The target is a bacterial acyl-CoA thioester hydrolase.

Target sequence: MTDTSTDLPGLDDFPARSRDKLRYGDTDRQGHVNNAVFSTLLETGRVELLYPGDGTTMSDEGAAWVIVRIELDLVGEITWPGSVDIGTRVAKVGRSSVTMQQGLFQDGRAVARATTVIVQMDDKTRGSRPLSEELAERFRALQG

Starting nanobody, numbered sequentially along the chain: EVQLVESGGGLVQAGGSLRLSCVASGISLSNRFLAWYRQPPGNERDWVATISPRGPTYADSVKGRFTVSRDNAKNTLYLQMNSLEPEDTATYYCWDYSERIWGQGTLVTVSS

In silico complex, binder last:
Amino acid sequence: MTDTSTDLPGLDDFPARSRDKLRYGDTDRQGHVNNAVFSTLLETGRVELLYPGDGTTMSDEGAAWVIVRIELDLVGEITWPGSVDIGTRVAKVGRSSVTMQQGLFQDGRAVARATTVIVQMDDKTRGSRPLSEELAERFRALQG
Amino acid sequence: EVQLVESGGGLVQAGGSLRLSCVASGISLSNRFLAWYRQPPGNERDWVATISPRGPTYADSVKGRFTVSRDNAKNTLYLQMNSLEPEDTATYYCWDYSERIWGQGTLVTVSS
């Protein structure tokens, strides 16, 4: 049981971290990053956790990940130029699903928080597919 | 500059043991999420084990034979590999989830 609601996760509270460089085209007329870009940045974090980029994957053969829920809190503005740090952790491992928690940070300041639920879907049947035991263990290893 | 450097690989007969080391510089390994992966010749890199503040987790293929640990004083992650099988032949890599970096790898060859 936690008895404090004032502790906000910082970037160091996330086991998996990514960084994405902002493009000038991401900005609006006022120089602020468009709200749609927040989703793209969060996707970078999820994709880099699921596919580290060297032939490894966190997926079962013949399956794909589908987002079924996103809860996003916009808590600050992102400005160009610069980069955004992205923290990703696993909050819950379900039978066919994984709940992820993410944070976006610019220069150490939180600018967004998100909770995302992804579901493993069989490529052929298009139905949900239970995680293999090993895949579920890999995700549980990343619970923070 | 953050670096991970693996060592301890080599040729060993089936049933033998090796201990791999991954020495970190530029970061402290204390309380980090770290992993060992391996890449068999001609194949994709496979997850072997993760160590976190909550403790270690292992792939089914290595449970009971491999032990991951860390030594904070030496800033080193270890993989103790016992009862080695030819199927364990691979280049072994350490991985840090927060910096998203790999080491260069260390080759383990298990002969029958």

None of these binders was made or tested in a lab, so every structure and binding effect is a computed prediction.

Round 1 tried T50S in the binder's CDR2 loop, and the predicted effect was negative. In the starting design, Thr50 rested against Ala141, on a helix of the target. Serine keeps the hydroxyl of threonine but lacks its methyl group, and with that change the binder could not be placed reliably. The methyl probably supplied a useful nonpolar contact with the small alanine. The starting design remained the template, the design on which the next substitution was made.

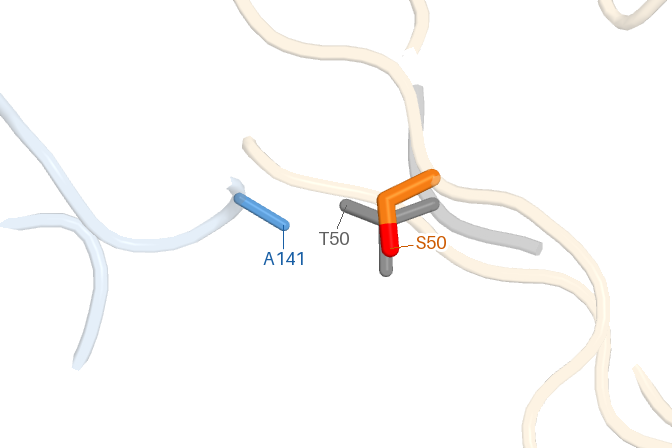
T50S beside target Ala141, with the old side chain in gray, the new one in orange and the target in blue. In every panel, a dashed line is a polar contact in that particular model; a bond that most other predictions lack is treated as absent in the text.

In round 2, the CDR2 substitution R54Y also had a negative predicted effect. The binder's Arg54 only grazed the target's Arg140 and Gln143, yet the tyrosine variant had no dependable binding geometry. A flexible, polar side chain may suit the end of this helix better than a rigid ring, though such faint contacts explain little.

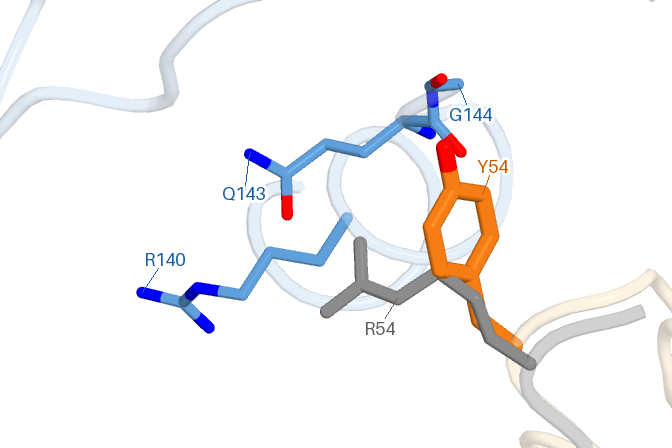
R54Y overlaid on the template's pose, near target Arg140, Gln143 and Gly144.

The predicted effect of A59Y, in round 3, was negative. Ala59, at the far end of the binder's CDR2, lay just within reach of the target's Glu134. Tyrosine is much larger and may not have fitted so close to the helix, but the variant's placement was too uncertain to show a clash. Alanine stayed.

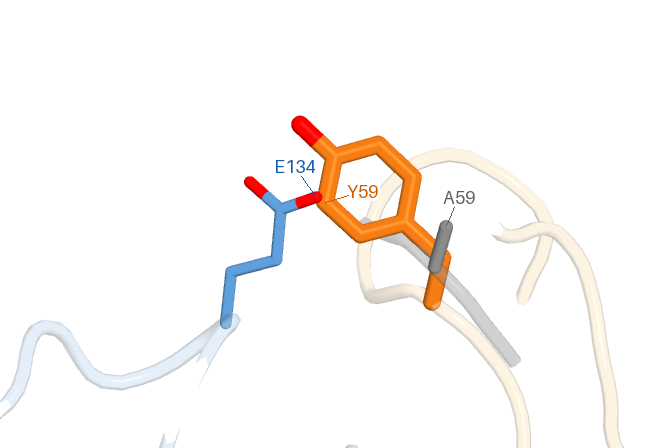
A59Y next to Glu134 of the target.

Round 4 put T57M into CDR2, with a negative predicted effect. The binder's Thr57 had leaned on target Ala141, and no convincing arrangement emerged with methionine in its place. Threonine is short and branches close to the backbone, so a long, flexible replacement may have been a poor match for the space.

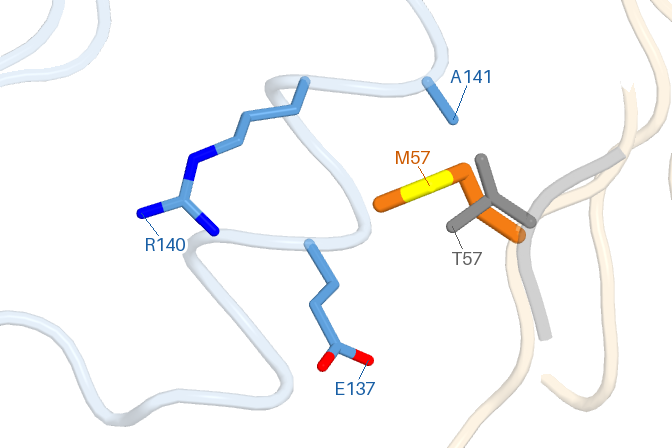
T57M with target residues Glu137, Arg140 and Ala141.

Round 5 moved to CDR3 with Y97F, and its predicted effect was negative too. The binder's Tyr97 lay against the target's hydrophobic Leu142. Phenylalanine preserves the ring and removes only the hydroxyl, but the modelled complex became uncertain. That suggests the hydroxyl mattered, although the contact with leucine does not say why.

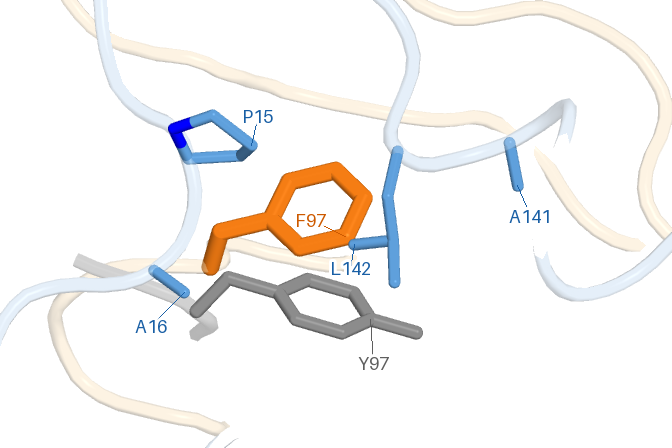
Y97F among target residues Pro15, Ala16, Ala141 and Leu142.

For R100Q, the CDR3 substitution of round 6, the predicted effect was negative. The binder's Arg100 packed against target Arg17 and Glu48, formed a salt bridge with the Glu48 side chain and hydrogen-bonded to its backbone. Glutamine is shorter and neutral, and it gave no trustworthy pose. It can donate hydrogen bonds, but apparently could not replace the combination of packing and polar contacts that arginine offered.

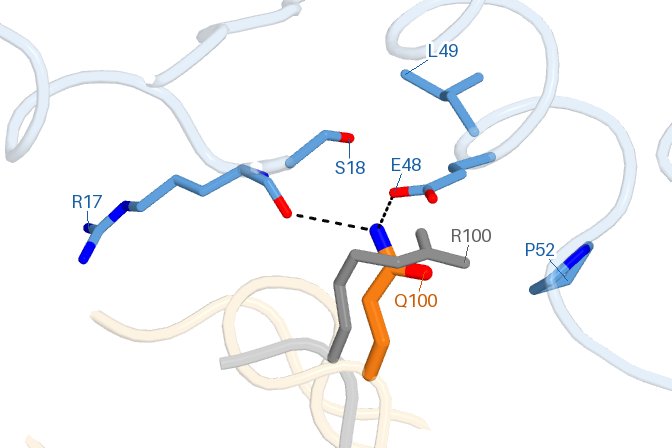
R100Q and the target surface around Arg17, Glu48 and Leu49.

Round 7 tried R100H at the same position, and the predicted effect was neutral. Histidine gave up the salt bridge but still packed against target Glu48, and it hydrogen-bonded to the backbone of target Arg17. Elsewhere, the binder's Arg54 gained a hydrogen bond to target Gln143, while its Ser98 lost a backbone hydrogen bond with target Pro15. The gains and losses seem to have balanced, which implies that the salt bridge was replaceable. With no advantage to histidine, the template kept arginine.

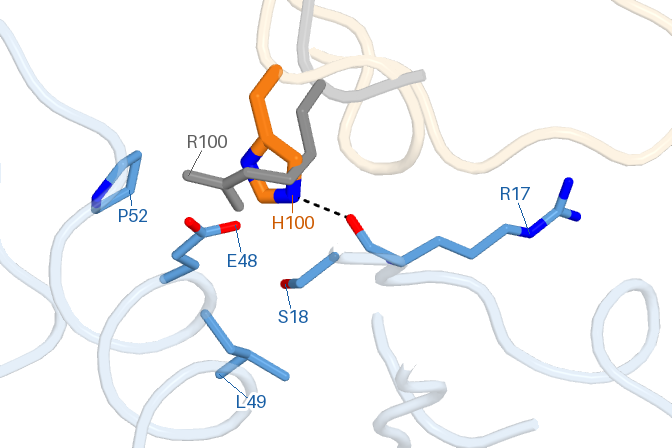
R100H near target Arg17, Ser18 and Glu48.

In round 8, S98D in CDR3 had a strongly negative predicted effect. The binder's Ser98 sat against target Arg17, with its backbone hydrogen-bonded to that of target Pro15. An aspartate beside an arginine looks attractive on paper, but this variant found no clear position on the target. Where backbones approach so closely, a carboxylate may be too bulky, or too costly to strip of water.

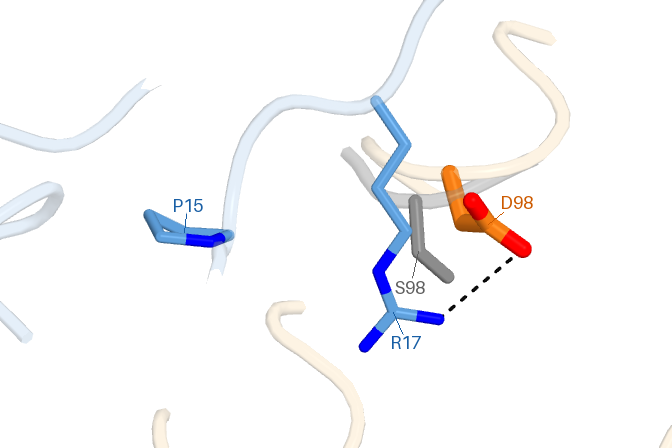
S98D alongside target Pro15 and Arg17.

Round 9 returned to CDR2 with R54F, and the predicted effect was strongly negative. The light contacts of the binder's Arg54 with target Arg140 and Gln143 gave way to an unresolved interface. Both aromatic replacements had now fared poorly, with the larger loss for the one lacking a hydroxyl. That pattern fits a position that prefers polar chemistry.

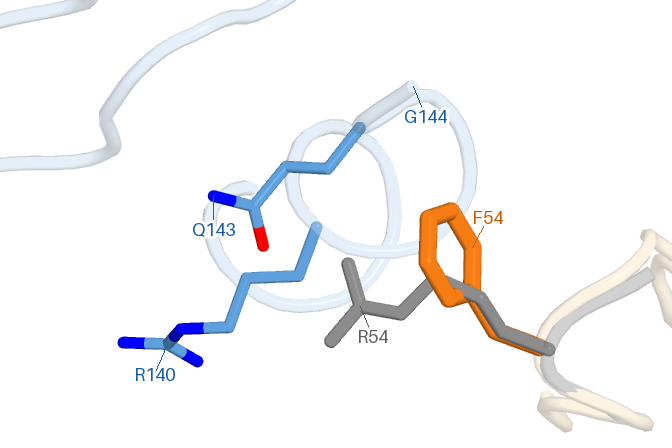
R54F superimposed on the template's pose, with target Arg140, Gln143 and Gly144.

A large negative effect was predicted for R100G in round 10. Glycine removed the whole CDR3 side chain that had reached target Arg17 and Glu48, and the binder no longer docked in a well-defined way. Unlike histidine, it offered nothing to pack in arginine's place, and it may also have loosened the loop.

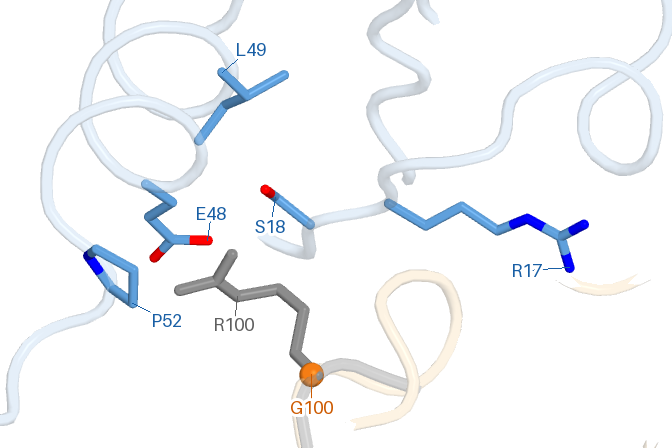
R100G laid onto the template's pose, by target Arg17, Glu48 and Pro52.

Round 11 tested Y97D in CDR3, again with a strongly negative predicted effect. The binder's aromatic ring beside target Leu142 became a short, charged group, and no reliable complex resulted. Leucine offers a carboxylate no polar partner, so lost packing and a misplaced charge could explain why this cost more than phenylalanine had.

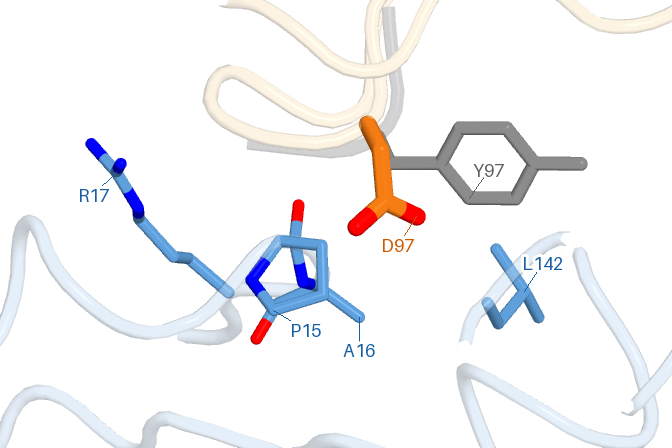
Y97D overlaid on the template's pose, near target Pro15, Ala16, Arg17 and Leu142.

The predicted effect of S52R, in round 12, was strongly negative. Ser52 of the binder's CDR2 only brushed target Ala141, and the arginine variant could not be positioned with any certainty. A light contact does not guarantee spare room. Crowding is one plausible cause, and repulsion from the target's nearby Arg140 is another. The template was still the starting design.

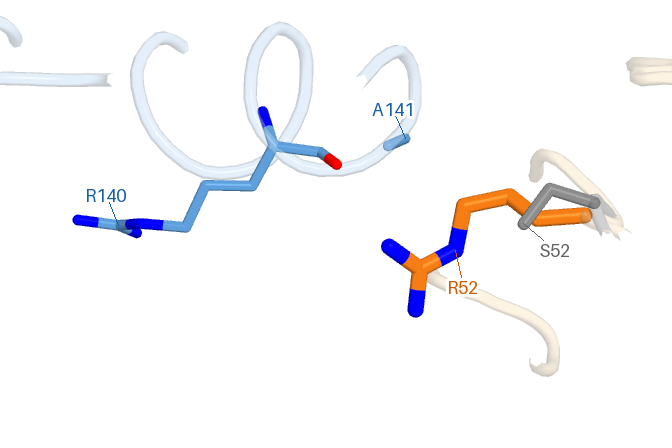
S52R placed on the template's pose, beside target Arg140 and Ala141.

Round 13 made S98A in CDR3, and the predicted effect was strongly positive. The binder's Ala98 did what serine had done, keeping the backbone hydrogen bond with target Pro15 and the packing against target Arg17, so the contacts alone do not explain the gain. One reading is that this spot favors a small nonpolar group: serine's hydroxyl had no evident partner on the target, and aspartate's charge was much less welcome still. The S98A design became the template.

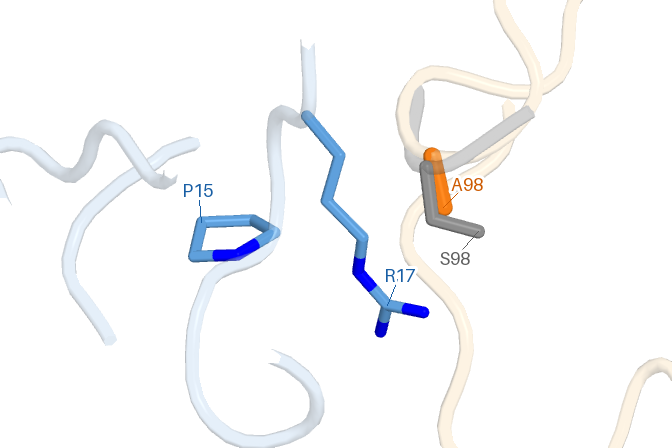
S98A with Pro15 and Arg17 of the target.

In round 14, G55R was added to that new template, with a negative predicted effect. Gly55 in the binder's CDR2 had made no lasting contact with the target. Arginine merely skimmed target Gln143 and Gly144, while the binder's framework residue Arg45 lost its packing against target Thr56. This looks like a poor trade, and the loop may also have relied on glycine's backbone freedom. The substitution was dropped.

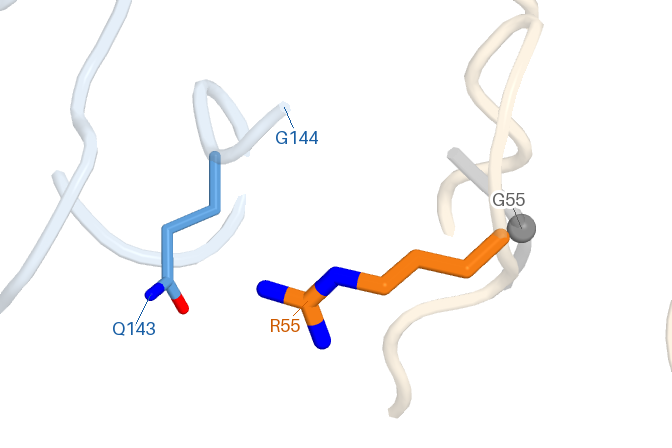
G55R near target Gln143 and Gly144, with the previous binder laid onto the new pose.

Round 15 brought T57V to CDR2, and its predicted effect was positive. In the current template, the binder's Thr57 lay against target Glu137, whereas valine touched both Glu137 and Ala141. Other binder residues gained contacts as well: Ser52 hydrogen-bonded to the backbone of target Ala141, Arg54 packed against target Gln143, and Asp60 against target Glu134. Valine swaps a hydroxyl for a methyl while keeping the compact, branched shape that methionine lacked, which may have helped the loop settle along the helix. T57V joined S98A in the template.

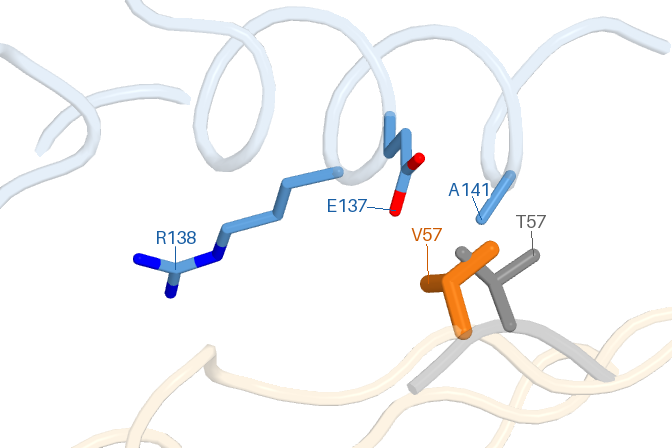
T57V against target Glu137, Arg138 and Ala141.

For F33V, made in CDR1 in round 16, the predicted effect was positive. The binder's Phe33 had contacted target Pro15, Ala141 and Leu142, and the smaller valine retained Pro15 and Leu142. Packing against target Ala141 was also lost by the binder's Val57 but picked up by its Ser52, and its Arg54 gained a hydrogen bond to target Gln143. Removing the ring may have let CDR2 shift while the hydrophobic patch stayed covered. The substitution was kept.

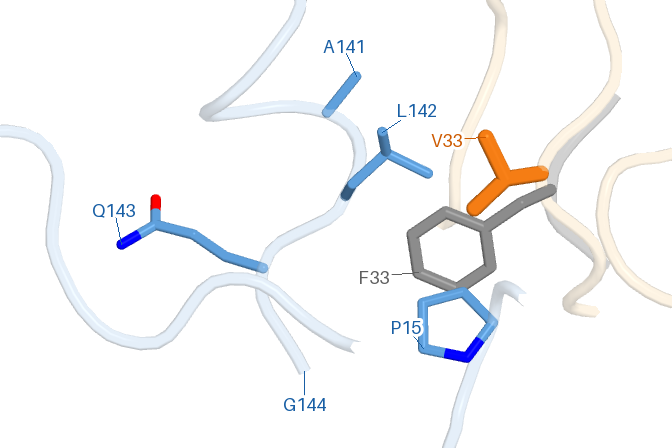
F33V with target Pro15, Ala141, Leu142 and Gln143.

The best design overall was F33V+T57V+S98A, and the combined predicted effect relative to the starting nanobody was strongly positive.

Final sequence: EVQLVESGGGLVQAGGSLRLSCVASGISLSNRVLAWYRQPPGNERDWVATISPRGPVYADSVKGRFTVSRDNAKNTLYLQMNSLEPEDTATYYCWDYAERIWGQGTLVTVSS

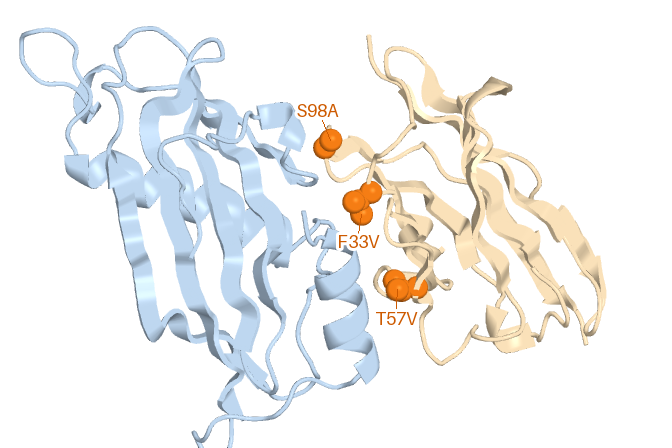
The whole final complex, with the target in pale blue, the binder in pale orange and the side chains changed by F33V+T57V+S98A as orange spheres.

The final interface was modelled with confidence, and much of it lay along the target helix running through Glu134 to Leu142. There the predictions favored compact binder side chains: Val33 against target Pro15 and Leu142, Thr50 and Ser52 against Ala141, and Val57 against Glu137. At the helix end they favored the long, polar Arg54 of the binder, which hydrogen-bonded to target Gln143 and the backbone of Arg140.

In CDR3, the predictions favored tyrosine at 97, packed against target Ala16 and Leu142, and a small nonpolar residue at 98. The backbones of these positions hydrogen-bonded to those of target Arg17 and Pro15, respectively. Position 100 did best with arginine or histidine, each combining packing on target Glu48 with a hydrogen bond to the target's backbone.

Binder residues that were never varied also carried the interface, so their preferences remain open. Arg45 formed a salt bridge with target Asp54, Tyr37 hydrogen-bonded to target Arg138, Trp47 covered target Glu134 and Arg138, and Trp95 met target Pro52.

The predictions argued against aromatic rings at binder positions 54 and 59, arginine at 52 or 55, methionine at 57, aspartate at 97 or 98, and glutamine or glycine at 100. Even trimming the methyl from Thr50 or the hydroxyl from Tyr97 was unfavorable. What they favored for this target was small hydrophobic side chains at 33, 57 and 98, with the surrounding polar contacts preserved.